Interviewer: What is the target, and where does the binder sit?

Designer: The target is a molybdenum ABC transporter ATP-binding protein from Hyphomicrobiales, possibly just one domain of it. The site consists mostly of helices and neighbouring loops, and the binder is a helical minibinder of 74 residues. Every structure and effect on binding described here comes from computation, not experiment.

Interviewer: The target's sequence is: MASMVSRIAVVQGADSESIQKLLAAAVAHWRVGGTRVTGVTAEAHGLPDRTCSAGLLRGIGSGDQFPIYLETAPPGTSCHLDARGVEAACASIIDQIANSDLVVLSKFGKLEAMRKGLFPAFEAAIAAGRPVLTAVSAKHRSAWQAFAPAATYLEADKSALTDWWSRLSSA

The starting binder is: QEEEEDEAYFQLQIRILRRFLEMLKSLPPGSSEFRYYERFIEALIKNIEENGGGDEEFRRLREEYIRYRRRVKQ

In silico complex, binder last:
Amino acid sequence: MASMVSRIAVVQGADSESIQKLLAAAVAHWRVGGTRVTGVTAEAHGLPDRTCSAGLLRGIGSGDQFPIYLETAPPGTSCHLDARGVEAACASIIDQIANSDLVVLSKFGKLEAMRKGLFPAFEAAIAAGRPVLTAVSAKHRSAWQAFAPAATYLEADKSALTDWWSRLSSA
Amino acid sequence: QEEEEDEAYFQLQIRILRRFLEMLKSLPPGSSEFRYYERFIEALIKNIEENGGGDEEFRRLREEYIRYRRRVKQ
């Protein structure tokens, strides 16, 4: 029976770094249980004195790393995304989506609002009917809502994520 | 409520189908990109049909795809 829980879920209610750690932990938990999860999560770059925490995308399963920060970012803009890194990450996972149970995509942000970055993976997952778990940057919430108006929103805690997945996977 | 959310999901899939068809028509027939969208369109149509989705707009887009592919591959 199809669940009323949306197949597209957005984690909210915490800062970006906390959400990415939660996604990574949930993915690890589900994969131990046998769930085939495809996608990427974001990790800190480790650079001191930056106002943003994300420095790379990590491929789920493969562990491959894709740097996504610009070393030569303009002054005062501490975190410029390297579109090439995000697009490489997208290309690395997109062929696996049809064989996965769940697709986890780190964020719908500036690039995705322009139909770049991870956007092709969002479309591929939905075209294949696979559930999607993601986060949305505050500045691009309007673009997200236009894209996926029926998405479910989850508070940033483990029980919310596990409850959501449990309902979908038991269907 | 449940019926409204399922319908919204199918409408998203139909919007993606429309976009994929626009992309396909913008690409040279026989290119690798053209074949890529062909496969996505076919998978998407199958998924919509298998899950009991689709409305008149879906059927129109499906027919448009079939006619276009036939014309390009003759």
């Amino acid at each position: 029976m199809a669940s009323m829980v949306s197949r597209i879920a957005v984690v909210q209610g915490a800062d970006s770094e906390s959400i990415q750690k939660l996604l990574a932990a949930a993915v690890a938990h589900w994969r131990v249980g046998g769930t085939r999860v495809t996608g990427v999560t974001a990790e800190a770059h480790g650079l001191p004195d930056r106002t943003c925490s994300a420095g790379l995308l990590r491929g789920i399963g493969s562990g491959d790393q894709f740097p996504i920060y610009l070393e030569t970012a303009p002054p005062g803009t501490s975190c410029h995304l390297d579109a090439r890194g995000v697009e490489a990450a997208c290309a690395s996972i997109i062929d696996q989506i049809a064989n996965s149970d769940l697709v986890v995509l780190s964020k719908f942000g500036k690039l995705e609002a322009m139909r770049k970055g991870l956007f092709p993976a969002f479309e591929a997952a939905i075209a294949a009917g696979r559930p999607v778990l993601t986060a949305v940057s505050a500045k691009h919430r309007s673009a997200w809502q236009a894209f996926a108006p029926a998405a479910t929103y989850l508070e940033a805690d483990k029980s919310a994520l596990t409850d959501w997945w449990s309902r979908l996977s038991s269907a | 409520q449940e019926e409204e959310e399922d319908e919204a999901y199918f409408q998203l899939q139909i919007r993606i189908l429309r976009r994929f068809l626009e992309m396909l028509k913008s690409l040279p027939p026989g290119s690798s990109e053209f074949r890529y969208y062909e496969r996505f369109i076919e998978a998407l149509i199958k998924n919509i049909e298998e899950n009991g989705g689709g409305d008149e707009e879906f059927r129109r887009l499906r027919e448009e795809y079939i006619r276009y592919r036939r014309r390009v591959k003759q």

Each trial is compared with the incumbent, the best design so far. What does the binder substitution Q1->M do?

Designer: It is predicted to be tolerated, with no real change, so the incumbent stays. At the binder's tip, glutamine and methionine alike only graze target M4. Binder R39 gains a salt bridge to target D95, without evident benefit.

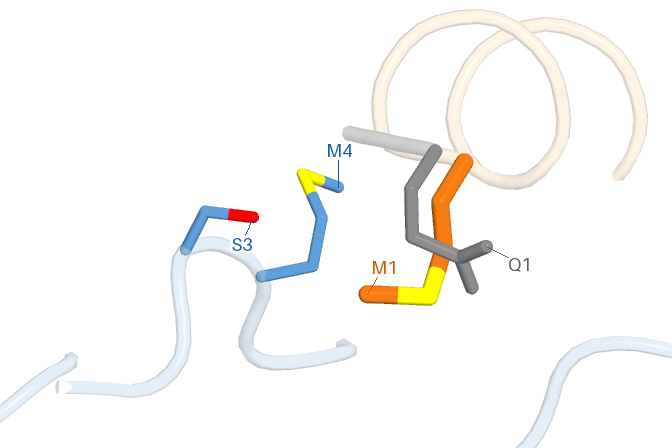
Q1->M near target S3 and M4, with the old side chain gray, the new one orange and target residues blue. Throughout, dashed lines are the polar contacts of just the one model drawn; the description keeps to bonds found in a majority of the models.

Interviewer: What about E5->M, in the first helix?

Designer: That variant is expected to be a stronger binder and becomes the incumbent. The glutamate rests against target M4, whereas the methionine has no lasting contact. The benefit may be indirect: binder Y9 gains a hydrogen bond to the backbone of target R130, and binder R39 pairs with target D95.

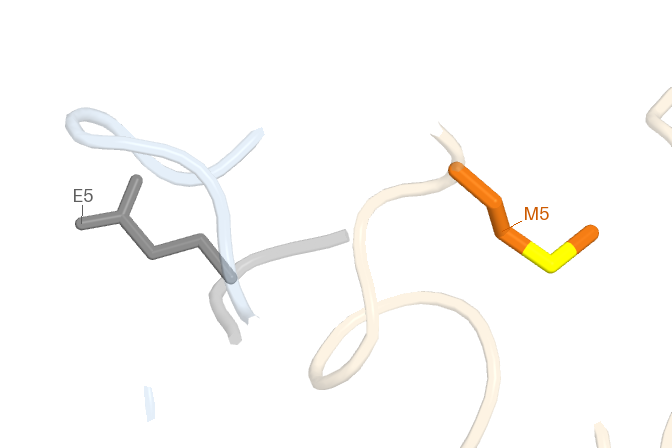
E5->M, with the old binder laid onto the new pose and no target residue close enough to draw.

Interviewer: And I16->Q, further along that helix?

Designer: It is predicted to be severely damaging and is dropped. The isoleucine lies against target E123 and I126, while the glutamine variant cannot be placed reliably. A polar amide probably suits this spot poorly, since burying it costs hydrogen bonds to water.

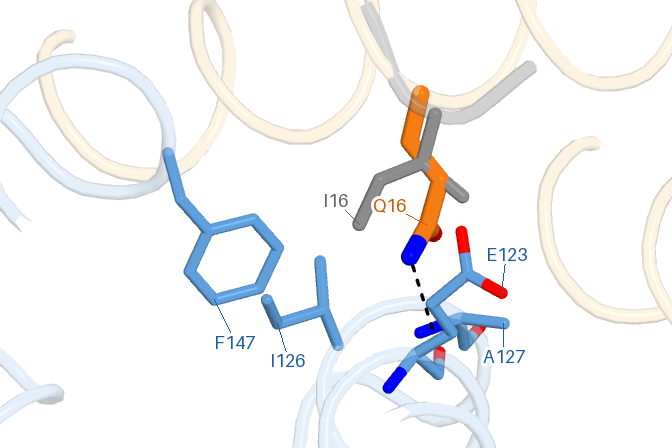
I16->Q beside target E123, I126, A127 and F147.

Interviewer: How does Q1->N fare?

Designer: Predicted binding is essentially unchanged, and Q1 stays. In the incumbent, the glutamine has no persistent contact. Asparagine leans on target M4, but a contact at a presumably mobile chain end seems to be worth little.

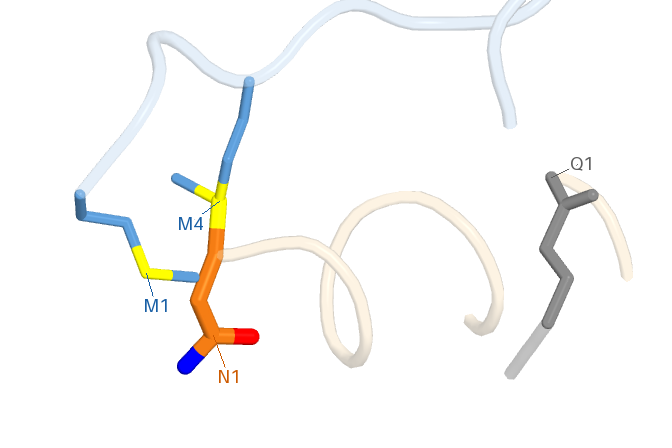
Q1->N near target M1 and M4, with the old binder laid onto the new pose.

Interviewer: What happens with R39->D, in the second helix?

Designer: The result is expected to be a much weaker binder, so R39 stays. Arginine forms a salt bridge with target D95, whereas aspartate holds no contact. Reversing the charge likely turns attraction into repulsion.

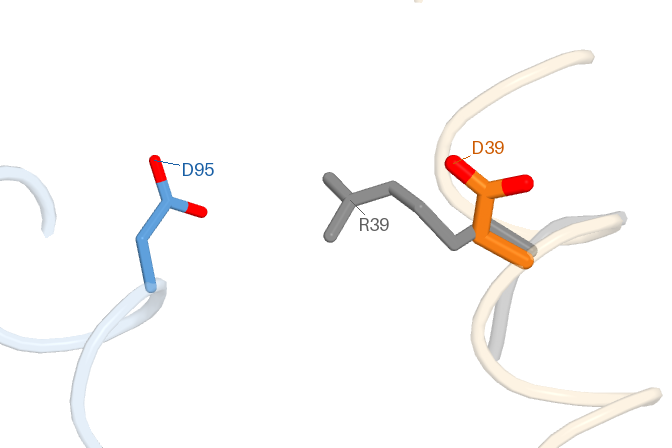
R39->D with target D95.

Interviewer: And L44->A, on the same helix?

Designer: This is predicted to be advantageous, and it joins M5 in the incumbent. Both side chains sit against target A127. With alanine, binder L12 picks up packing against target A148, and binder Q13 gains a hydrogen bond to the backbone of target A127. The smaller residue may let the helices settle closer.

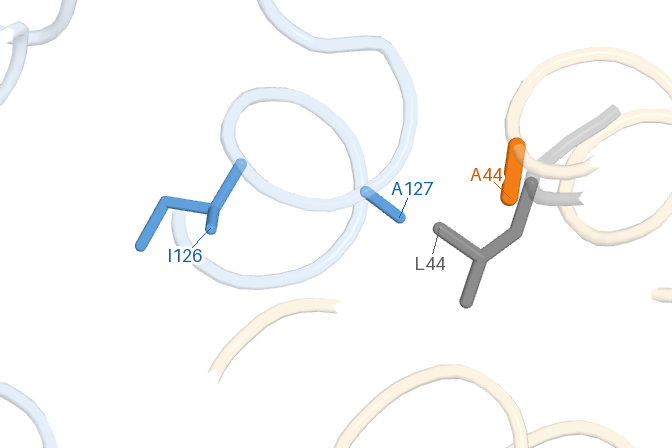
L44->A beside target I126 and A127.

Interviewer: What does A44->K do there?

Designer: It is predicted to be highly damaging, so alanine is kept. Its fit against target A127 gives way to an uncertain binding arrangement. Taken with leucine, this suggests a tight spot where length is unwelcome, and length with charge more so.

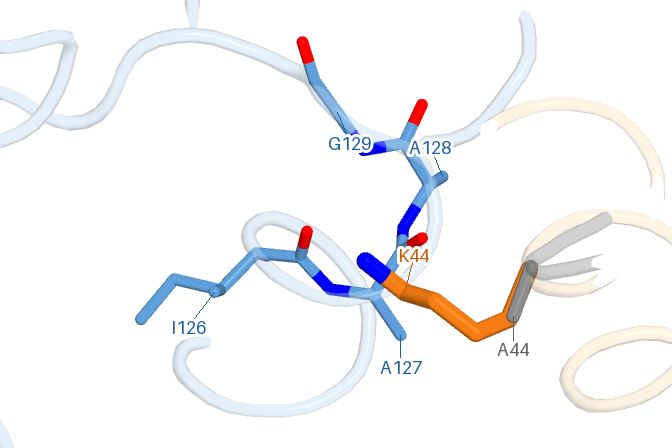
A44->K laid onto the earlier design's pose, with target I126, A127, A128 and G129.

Interviewer: How about R15->N + N47->S, one in each of those helices?

Designer: The pair is predicted to be tolerated, but offers no gain and is not kept. Binder R15 loses its hydrogen bond to the backbone of target F147. Binder N47 rests on target A128 and bonds to its backbone, while serine only brushes that stretch. A new backbone hydrogen bond between binder A44 and target A127 may compensate.

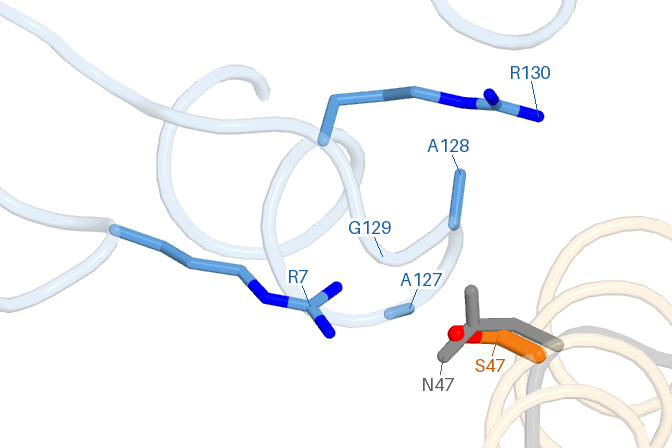
N47->S with target R7, A127, A128, G129 and R130.

Interviewer: What comes of Y9->K, in the first helix?

Designer: A far weaker binder is expected, and the incumbent stands. The tyrosine nestles against target R7, I8, I126 and G129, and here hydrogen-bonds to the I126 backbone. With lysine, no dependable placement emerges. A thin, flexible chain probably cannot replace the broad ring, and its charge may be unwelcome beside target R7.

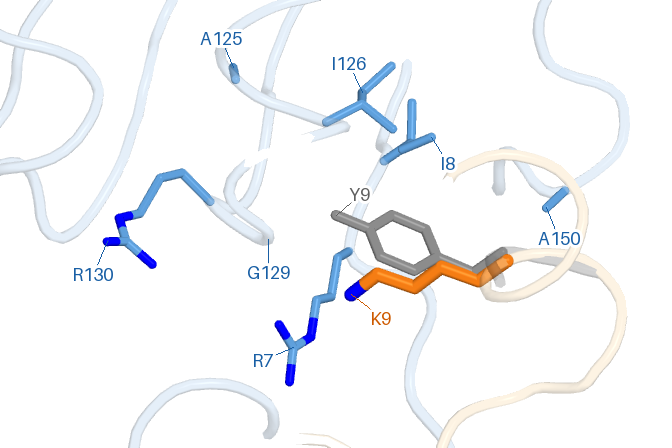
Y9->K laid onto the earlier design's pose, with target residues including R7, I8, I126 and G129.

Interviewer: And R71->E, in the third helix?

Designer: That is predicted to be neutral and is not carried forward. Neither residue engages the target consistently, which is presumably why this charge reversal matters so little.

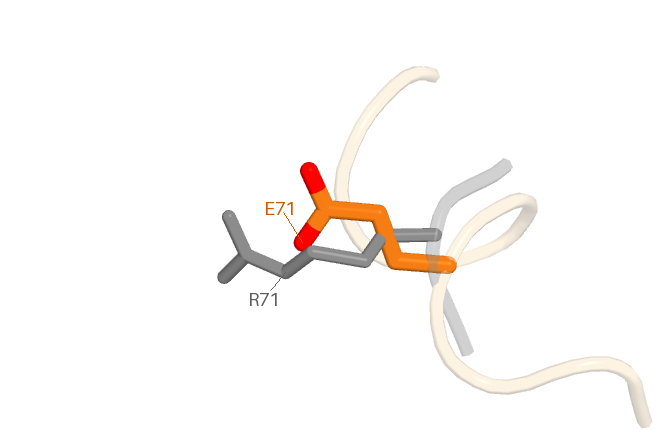
R71->E, with no target residue close enough to draw.

Interviewer: What about R19->S + N47->Y, in the first and second helices?

Designer: Together they are predicted to be very damaging, and both are discarded. Binder R19 makes a salt bridge with target E123, despite lying near the positive target R115; serine hardly reaches E123. Tyrosine gives up the asparagine's bond to the backbone of target A128, but bonds to target R7 and lies against A128 and G129. Binder I16 also gains contact with target A127. The lost salt bridge may outweigh these additions, though neither substitution is tested alone.

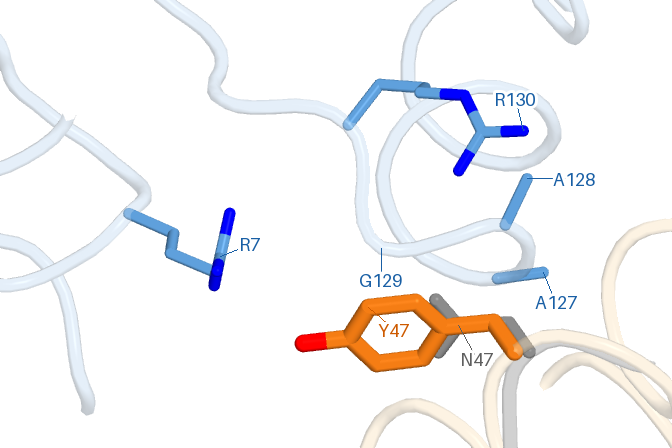
N47->Y with target R7, A127, A128, G129 and R130.

Interviewer: How does R19->P + A43->R turn out, in those same helices?

Designer: This variant is expected to be a much weaker binder and is set aside. Its position on the target is unresolved. Proline removes the charge that pairs with target E123 and tends to disrupt helices. Binder A43 only skims target A98, A127 and A128, but a long arginine might crowd them. Either substitution, or both, could be responsible.

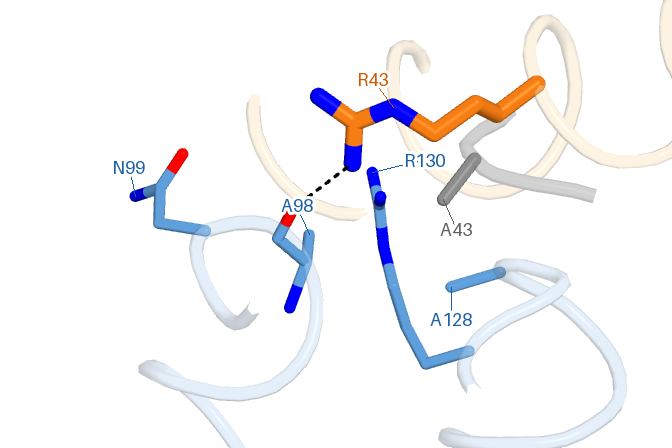
A43->R with target A98, N99, A128 and R130.

Interviewer: And E22->S + L27->A, in the first helix and the following loop?

Designer: The combination is predicted to be advantageous, and both enter the incumbent. Neither position holds a target contact before or after, but binder Y36 now rests against target P120. A subtle shift in the binder's fold is possible, though the contacts do not reveal the cause or which substitution matters.

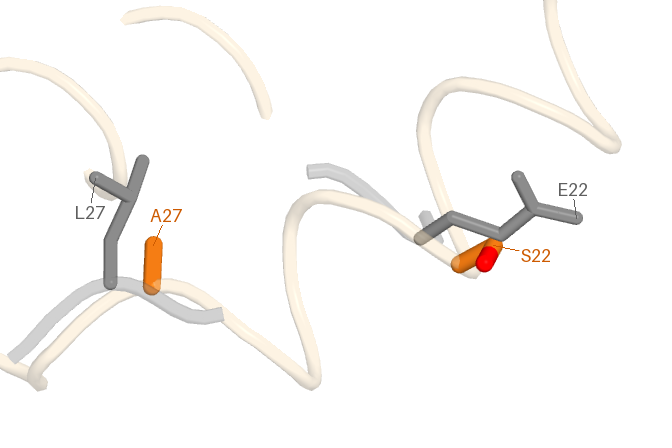
E22->S + L27->A, with no target residue close enough to draw.

Interviewer: What does F20->H + N47->L do, in the first and second helices?

Designer: It is predicted to be strongly damaging and is not adopted. In the incumbent, F20 lies against target E123 and N47 bonds to the backbone of target A128; the variant has no trustworthy placement. Histidine is smaller and more polar than phenylalanine, and leucine's side chain cannot hydrogen-bond. Either could contribute.

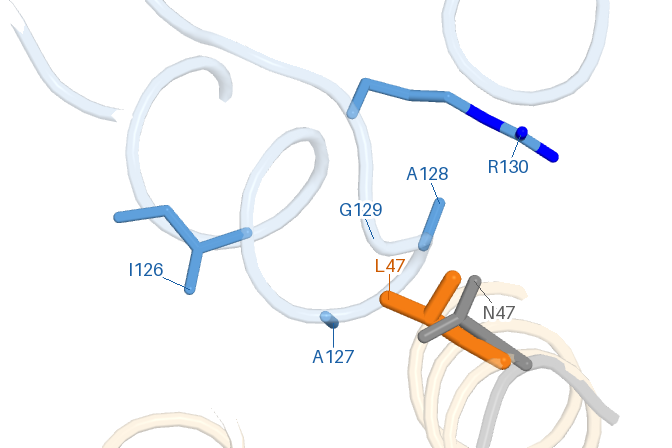
N47->L laid onto the earlier design's pose, with target I126 through R130.

Interviewer: And R39->Y, in the second helix?

Designer: That is expected to give a far weaker binder, so arginine remains. It lies against target D95, pairing with its charge and bonding to its backbone, while the tyrosine variant cannot be positioned with confidence. Since aspartate also fares badly, a long, positive side chain seems important here.

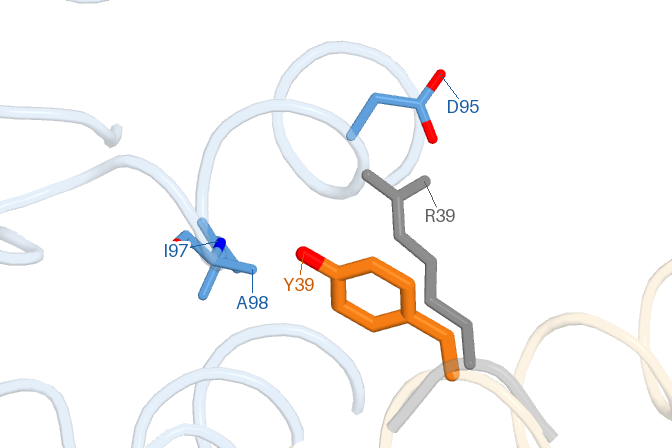
R39->Y laid onto the earlier design's pose, with target D95, I97 and A98.

Interviewer: Which design is best overall?

Designer: The one carrying E5->M + E22->S + L27->A + L44->A. It is expected to be a much stronger binder than the starting design, and its interface is confidently modelled. Its sequence is: QEEEMDEAYFQLQIRILRRFLSMLKSAPPGSSEFRYYERFIEAAIKNIEENGGGDEEFRRLREEYIRYRRRVKQ

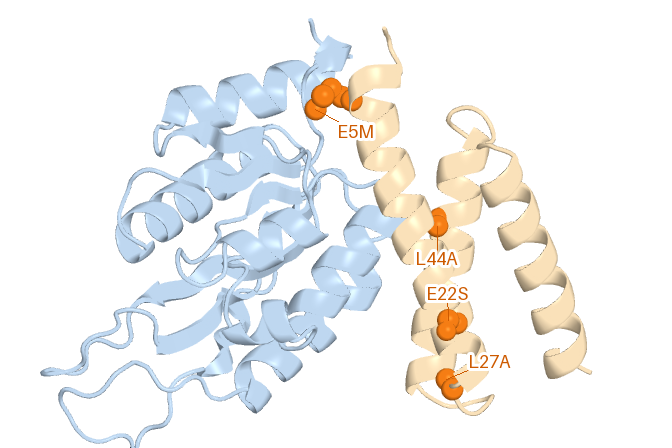
The final complex, with the target pale blue, the binder pale orange and side chains that differ from the start as orange spheres.

Interviewer: So what does this target want from a binder?

Designer: The predictions favor nonpolar packing around target I126 and A127, flanked by salt bridges. On the binder's first helix, that means an aromatic Y9 and a hydrophobic I16, with L12 also against target I126 and Q13 bonding to the target backbone. Binder R19 and F20 meet target E123 and look worth keeping, although they are changed only in paired substitutions.

On the second helix, the predictions favor arginine at 39 for target D95 and a small alanine at 44 against target A127. Binder Y36 and F40 cover target I94 and A124, but neither is varied. The bonds from binder R15 and N47 to the target backbone appear replaceable, and binder positions 1 and 71 accept the substitutions tried. Outside the core, the favored binder has M5, which ends up against target S6, and S22 together with A27.

The changes to avoid, by these predictions, are lysine at binder position 9 or 44, a polar glutamine at 16, and loss of the positive charge facing target D95 or, less certainly, E123.